# Tuning a minibinder against MbtK

Our target is lysine N-acyltransferase MbtK from an unclassified Streptomyces.

Target sequence: MRTMTAGIGALTLRPLDPLTDAELVHGWLTHPRATGPERALRLVDVERACMRTAADPHRAAFLGLHDGVPAFLVETSVTAHREAPGGHPAEPGDLGLRFTLAPDAPAGRGFAGAALTATLAHLFADPAVRRIVAAPRPGDPAGPALHAALGFVPASGRAGEGAPPRLCTRERFEEAVFA

Starting binder: MPKVLMVIINERKGKALVILEYDDGSVVPLVLDIRIDGDHITVDGDSVRSFPFSDGEPSPESVEVAVRAIRQL

In silico complex, binder last:
């Protein structure tokens, strides 16, 4: 039984609107400080990706709002429809997470921590979600210390190219936040 | 005056998390003991604990803000 409730305060989440939010998201992903292949995306590429996510029952995207202003992006995918990052075996109840801060989001670990906490609380509100899987990526706004503080641990097992994904069960999240 | 970013209730553990933002943008999460009786939440204002990603120390004013936010659920 899940008993977590969120939604009071200046930090809220809403579903990404594929018709109106793509330009905002494109600007975040292609920002001059961004790294990696997403920086080369065209607006049409982001528009198509947003529409595909909206149409796919195994994917979701949310905007996090700070005082009504978009401040972070949450993208989820049911891991059973893609190979686990780093070769880590998927398990029932796994949900892949990609977390992106807006370039002008408040600096420091406090806001990033609040945003990621709100994200995990939202995702774990669905009892089918048992474990969050965060693949490593360049420029991840949540560093290793923040992940650990919220209950993430590195996956063990087969060595792959790059760092292992981080895993956070519902139980580890609750123990980390509500100790 | 601190602003409430969010409130998270865990009924099974009897705890609430309140995440506050101060005027300077610093963020302070607080954990308090609670008890839920039907539609009412009782909050132990003396139970406050800080959380690992805090940008600073809570003030007595911030504890009062957190207690009120929980009671308004």
């Amino acid at each position: 039984m899940r008993t977590m409730t969120a939604g009071i305060g200046a930090l809220t989440l809403r579903p990404l609107d594929p018709l109106t939010d793509a330009e905002l998201v494109h600007g975040w992903l292609t920002h001059p400080r961004a790294t990696g292949p997403e920086r080369a995306l065209r607006l049409v590429d982001v528009e198509r990706a947003c529409m595909r996510t909206a149409a796919d029952p195994h994917r979701a995207a949310f905007l996090g709002l700070h005082d009504g202003v978009p401040a972070f992006l949450v993208e989820t995918s049911v891991t059973a429809h893609r190979e686990a990052p780093g070769g880590h075996p998927a398990e029932p109840g796994d949900l892949g997470l990609r977390f992106t801060l807006a370039p002008d989001a408040p600096a420091g670990r406090g806001f990033a921590g609040a945003a990621l906490t709100a994200t995990l609380a939202h995702l774990f509100a669905d009892p089918a979600v048992r474990r969050i899987v965060a693949a490593p990526r360049p420029g991840d706004p949540a560093g290793p210390a923040l992940h650990a503080a919220l209950g993430f641990v590195p996956a063990s097992g087969r060595a792959g190219e790059g760092a292992p994904p981080r895993l956070c069960t519902r139980e580890r999240f609750e123990e980390a936040v509500f100790a | 005056m601190p602003k409430v970013l969010m409130v998270i209730i865990n009924e099974r553990k009897g705890k609430a998390l309140v995440i506050l933002e101060y005027d300077d943008g610093s963020v302070v999460p607080l954990v308090l003991d609670i008890r839920i009786d039907g539609d009412h939440i009782t909050v132990d204002g003396d139970s406050v604990r800080s959380f690992p990603f805090s940008d600073g120390e809570p003030s007595p004013e911030s504890v009062e803000v957190a207690v009120r936010a929980i009671r308004q659920l």

Every structure and outcome we discuss is computed from a predicted interface, with nothing measured in the lab.

## The first strand and the loops

Our first mutant changes the binder from K to R at position 3 and F to V at position 51. K3 touches target A10 and forms a salt bridge with D67, while F51 rests against target L150, A176 and V177. The pair is predicted to be neutral, so the start remains our best design, the incumbent. Arginine keeps the bridge and hydrogen-bonds to target H66, perhaps offsetting a valine that only grazes V177.

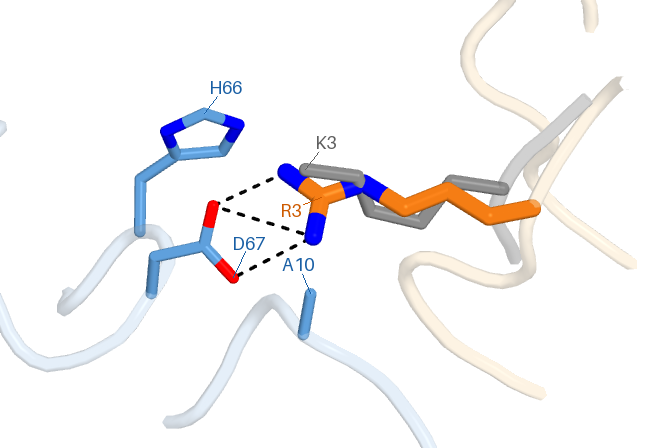
K to R at position 3 beside target A10, H66 and D67, with the old side chain gray, the new orange and the target's residues blue. In every panel, a dashed line is a polar contact in that particular model; the text counts only contacts that most of the models share.

Next come L to W at position 5 and L to S at position 17. L5 pairs its backbone with target A10 and L11, and L17 touches target V177 and F178. This mutant is predicted to bind far more weakly. Tryptophan reaches target H66, F111 and A114, but binder K3 loses its packing, and serine gives up target V177. Crowding, lost hydrophobic contact or both could be responsible.

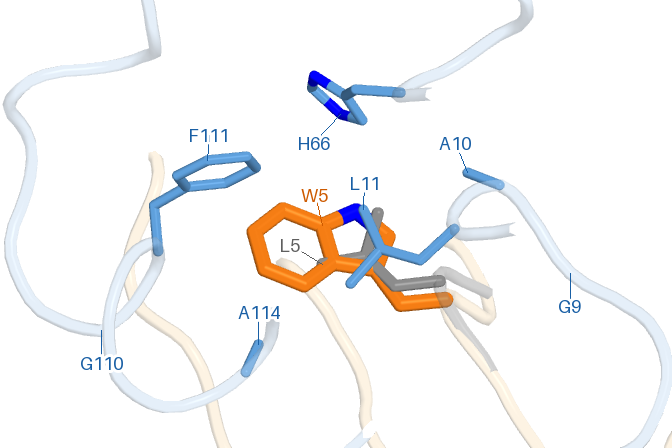
L to W at position 5 among target A10, L11, H66, F111 and A114.

Now take I to L at position 8 and I to N at position 9. Binder I8 contacts target M4, A121 and F178, while I9 makes a backbone hydrogen bond with target T5. The mutant comes out ahead in the prediction and becomes the incumbent. Leucine adds target A6, and asparagine keeps the backbone bond. Leucine may fit more comfortably, though we cannot separate the two mutations.

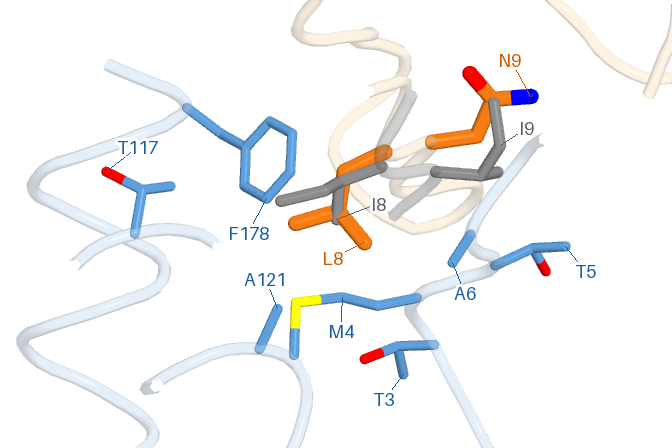
I to L at position 8 and I to N at position 9, near target M4, T5, A6, A121 and F178.

On that background we have K to Y at position 13 and V to M at position 27. K13 lies against target E174, E175 and F178, pairing charges with E175, and V27 touches target G110 and F111. The prediction hardly moves, and the incumbent stays. Tyrosine adds target A179 and methionine adds target P106, possibly compensating for the lost salt bridge.

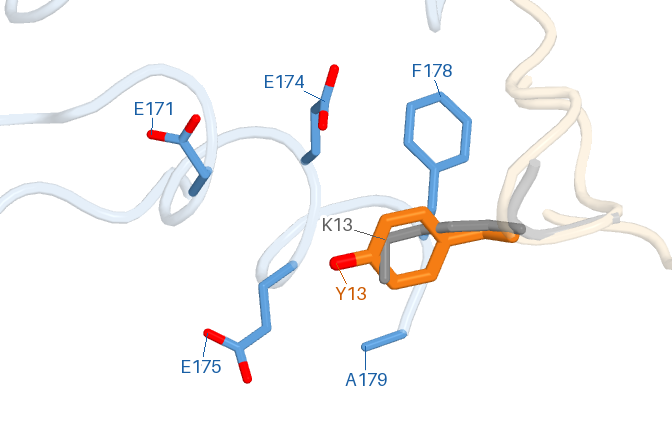
K to Y at position 13 beside target E174, E175, F178 and A179.

What about L to F at position 5 with D to F at position 55? The side chain of L5 now touches target L11, and D55 hydrogen-bonds to the backbone of target G110. This is a far poorer predicted binder. F55 finds no lasting contact. F5 reaches target H66, F111 and A114 while binder K3 again loses its packing, suggesting that a ring here displaces the beginning of the strand.

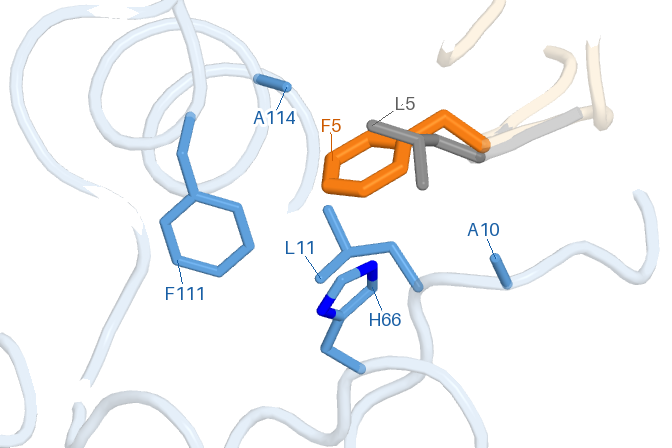
L to F at position 5 among target A10, L11, H66, F111 and A114.

Consider N to Q at position 9 and R to F at position 49. N9 pairs with the backbone of target T5, and R49 just brushes target A179. The predicted effect is neutral, and neither is kept. Glutamine preserves the pairing and F49 has no stable partner on the target, so there is probably little to gain or lose.

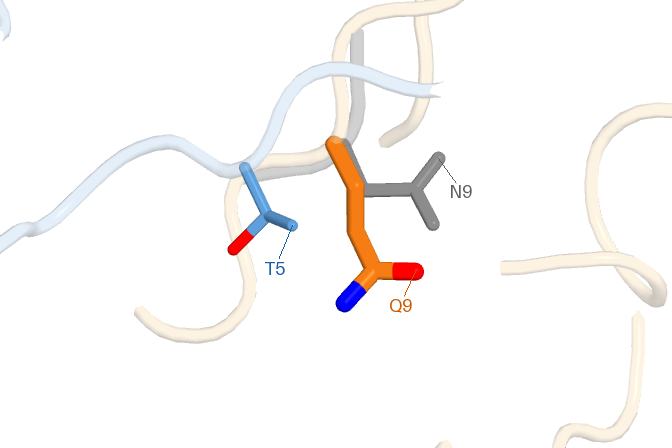
N to Q at position 9 beside target T5.

## The sheet against the target's helices

Here we change L to M at position 5, beside target L11, and L to A at position 8, which contacts target M4, A6, A121 and F178. The mutant scores level with the incumbent, which stays. Methionine adds target F111 and A114 without disturbing binder K3, perhaps because it bends where rings cannot. Alanine retains only target A6, but binder L17 picks up target F178.

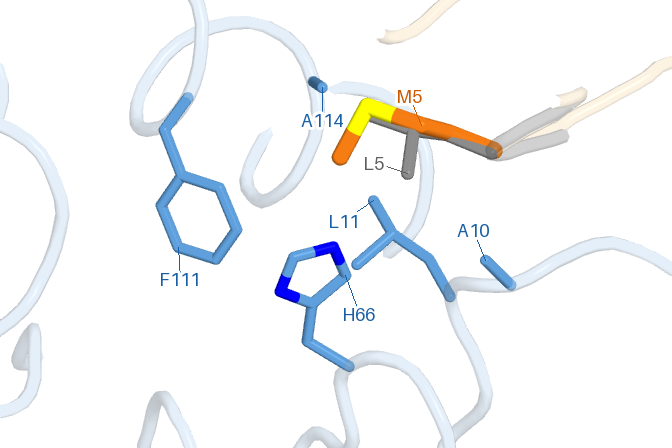
L to M at position 5 among target A10, L11, H66, F111 and A114.

The next mutant has I to V at position 19 and R to T at position 49. I19 sits against target A114 and T117, and R49 skims target A179. Predicted binding is about the same, so neither carries forward. Valine only grazes target A114, and threonine makes no persistent contact. A new hydrogen bond from the backbone of binder P52 to target R109 may make up the difference.

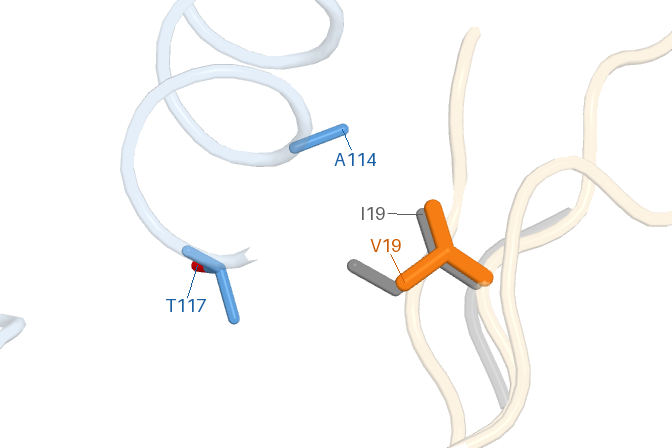
I to V at position 19 beside target A114 and T117.

Now we try M to Q at position 6 and E to D at position 21. M6 covers target T117 and A118, and E21 hydrogen-bonds to target H66. Together these are predicted to be strongly deleterious. Glutamine keeps only target A118, and the shorter aspartate loses the hydrogen bond. Burying a polar amide could be costly, as could the lost bond.

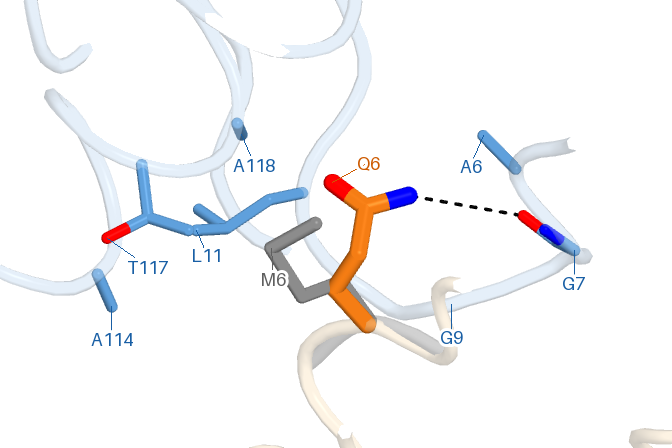
M to Q at position 6 near target L11, A114, T117 and A118.

Then come K to Q at position 15 and R to G at position 49. K15 leans on target F178 and A179, and R49 lightly meets the latter. The prediction is a draw, leaving the incumbent in place. Glutamine adds a hydrogen bond to the backbone of target A179, while glycine has no lasting contact. Packing lost at target F111 and L150 may cancel any gain.

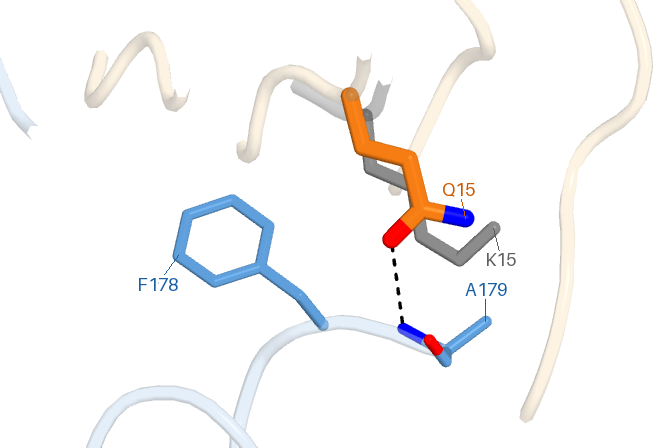
K to Q at position 15 beside target F178 and A179.

We revisit L to A at position 8, now with E to D at position 11. L8 spans target M4, A6, A121 and F178, and E11 pairs with the backbone of target T3. The mutant is predicted to be neutral and is set aside. Alanine again keeps only target A6, and aspartate scarcely reaches T3. Binder L17 once more picks up target F178, which may cushion the loss.

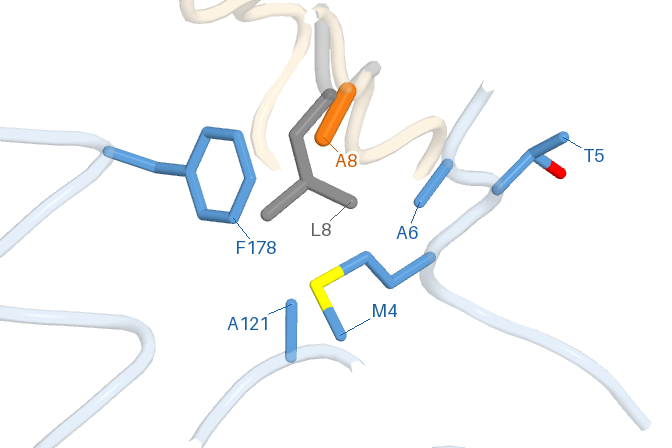
L to A at position 8 near target M4, A6, A121 and F178.

## The paired strands and the target's C-terminal end

Suppose we make M to Y at position 6 and F to W at position 51. M6 touches target T117 and A118, and F51 touches target L150, A176 and V177. The mutant scores about even, and the incumbent holds. Tyrosine contacts target A6, A118 and A121. Tryptophan meets target T117, L150 and V177, hydrogen-bonding to the last one's backbone. We seem to trade one set of contacts for a comparable one.

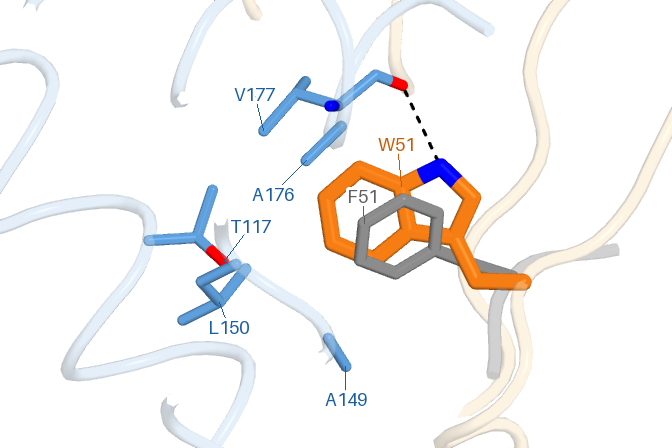
F to W at position 51 among target T117, A149, L150, A176 and V177.

Next are N to L at position 9 and K to R at position 13. N9 pairs with target T5, and K13 forms its salt bridge with target E175. Predicted binding is essentially unchanged, and we keep neither. The backbone bond survives and arginine bridges to target E174 instead, so either glutamate may serve.

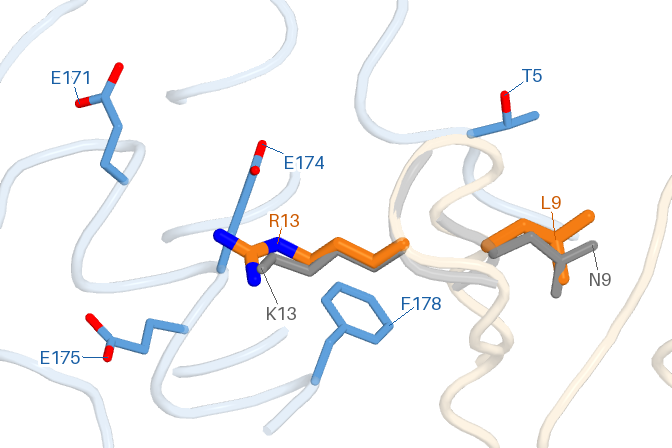
K to R at position 13 and N to L at position 9, near target T5, E174, E175 and F178.

Another mutant combines N to I at position 9, opposite target T5, with F to L at position 51, against target L150, A176 and V177. It is predicted to bind more tightly and becomes the incumbent. Isoleucine keeps the backbone bond, and leucine retains only target V177. Binder L17 and V31 gain target F178, and binder R49 hydrogen-bonds to the backbone of target A179. The binder may settle better against the target's tail, though neither mutation can be credited alone.

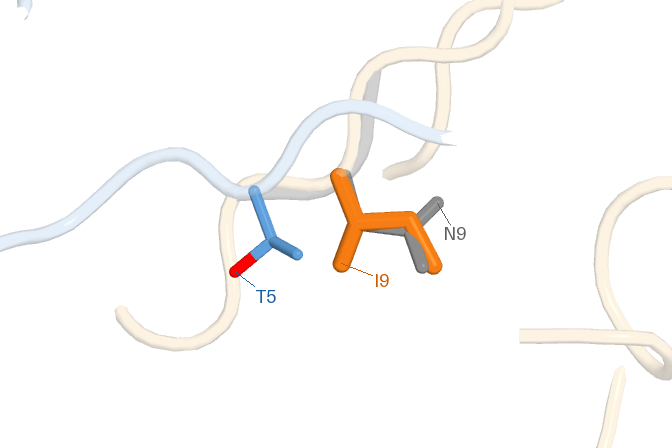
N to I at position 9 beside target T5.

From there we make L to P at position 5 and M to K at position 6. L5 pairs with target A10 and L11, and M6 rests on target T117 and A118. The mutant scores far below the incumbent. Position 5 loses its contacts, binder V4 loses its backbone bond, and lysine lies by target G7, I8 and G9. Proline lacks an amide hydrogen, which probably breaks the pairing, and lysine's charge may resist burial.

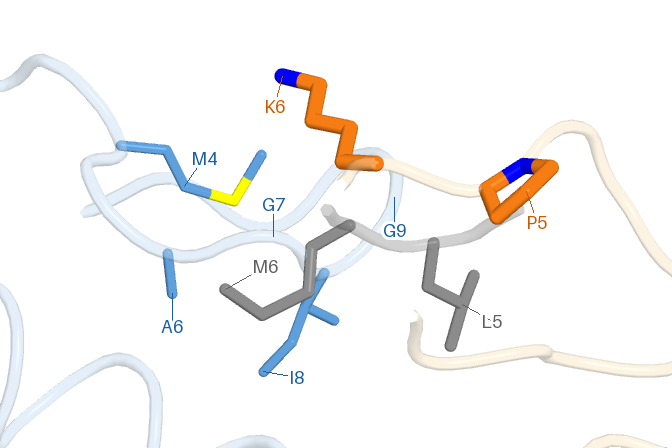
L to P at position 5 and M to K at position 6 near target G7, I8 and G9, with the incumbent overlaid on the mutant's pose.

## The whole interface

Our best design carries I to L at position 8 and F to L at position 51, with position 9 back at isoleucine. It is a far better predicted binder than the start, and its interface is modelled with confidence.

Final binder: MPKVLMVLINERKGKALVILEYDDGSVVPLVLDIRIDGDHITVDGDSVRSLPFSDGEPSPESVEVAVRAIRQL

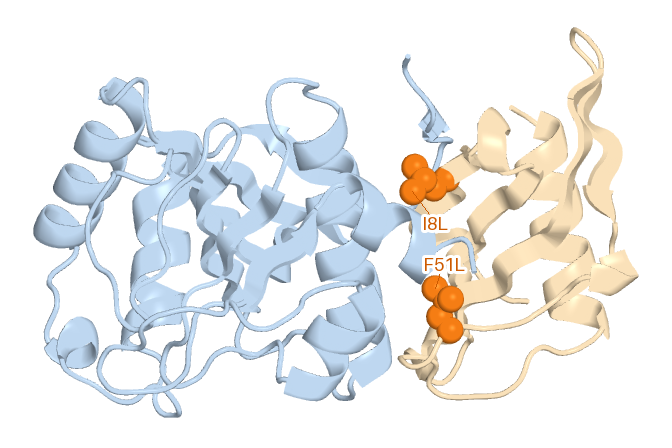
The final complex, with the target pale blue, the binder pale orange and the side chains that differ from the start as orange spheres.

So what does this target want? The predictions favor a binder whose backbone, from position 4 to 11, pairs with the target between T3 and L11. Position 9 works through its backbone and accepts varied side chains. Position 5 suits leucine or methionine, and position 6 methionine or tyrosine.

They also favor hydrophobic side chains around target V177 and F178, supplied by binder L8, L17, V31 and L51, though positions 8 and 51 tolerate other sizes. The best design retains binder F53 against target L146 and L150, a contact we leave untested, and hydrogen bonds from binder E21 and D55.

The predictions disfavor aromatic rings or proline at position 5, glutamine or lysine at 6, serine at 17, aspartate at 21 and phenylalanine at 55. Each of those warnings comes from a double mutant, so the blame for any single mutation remains uncertain.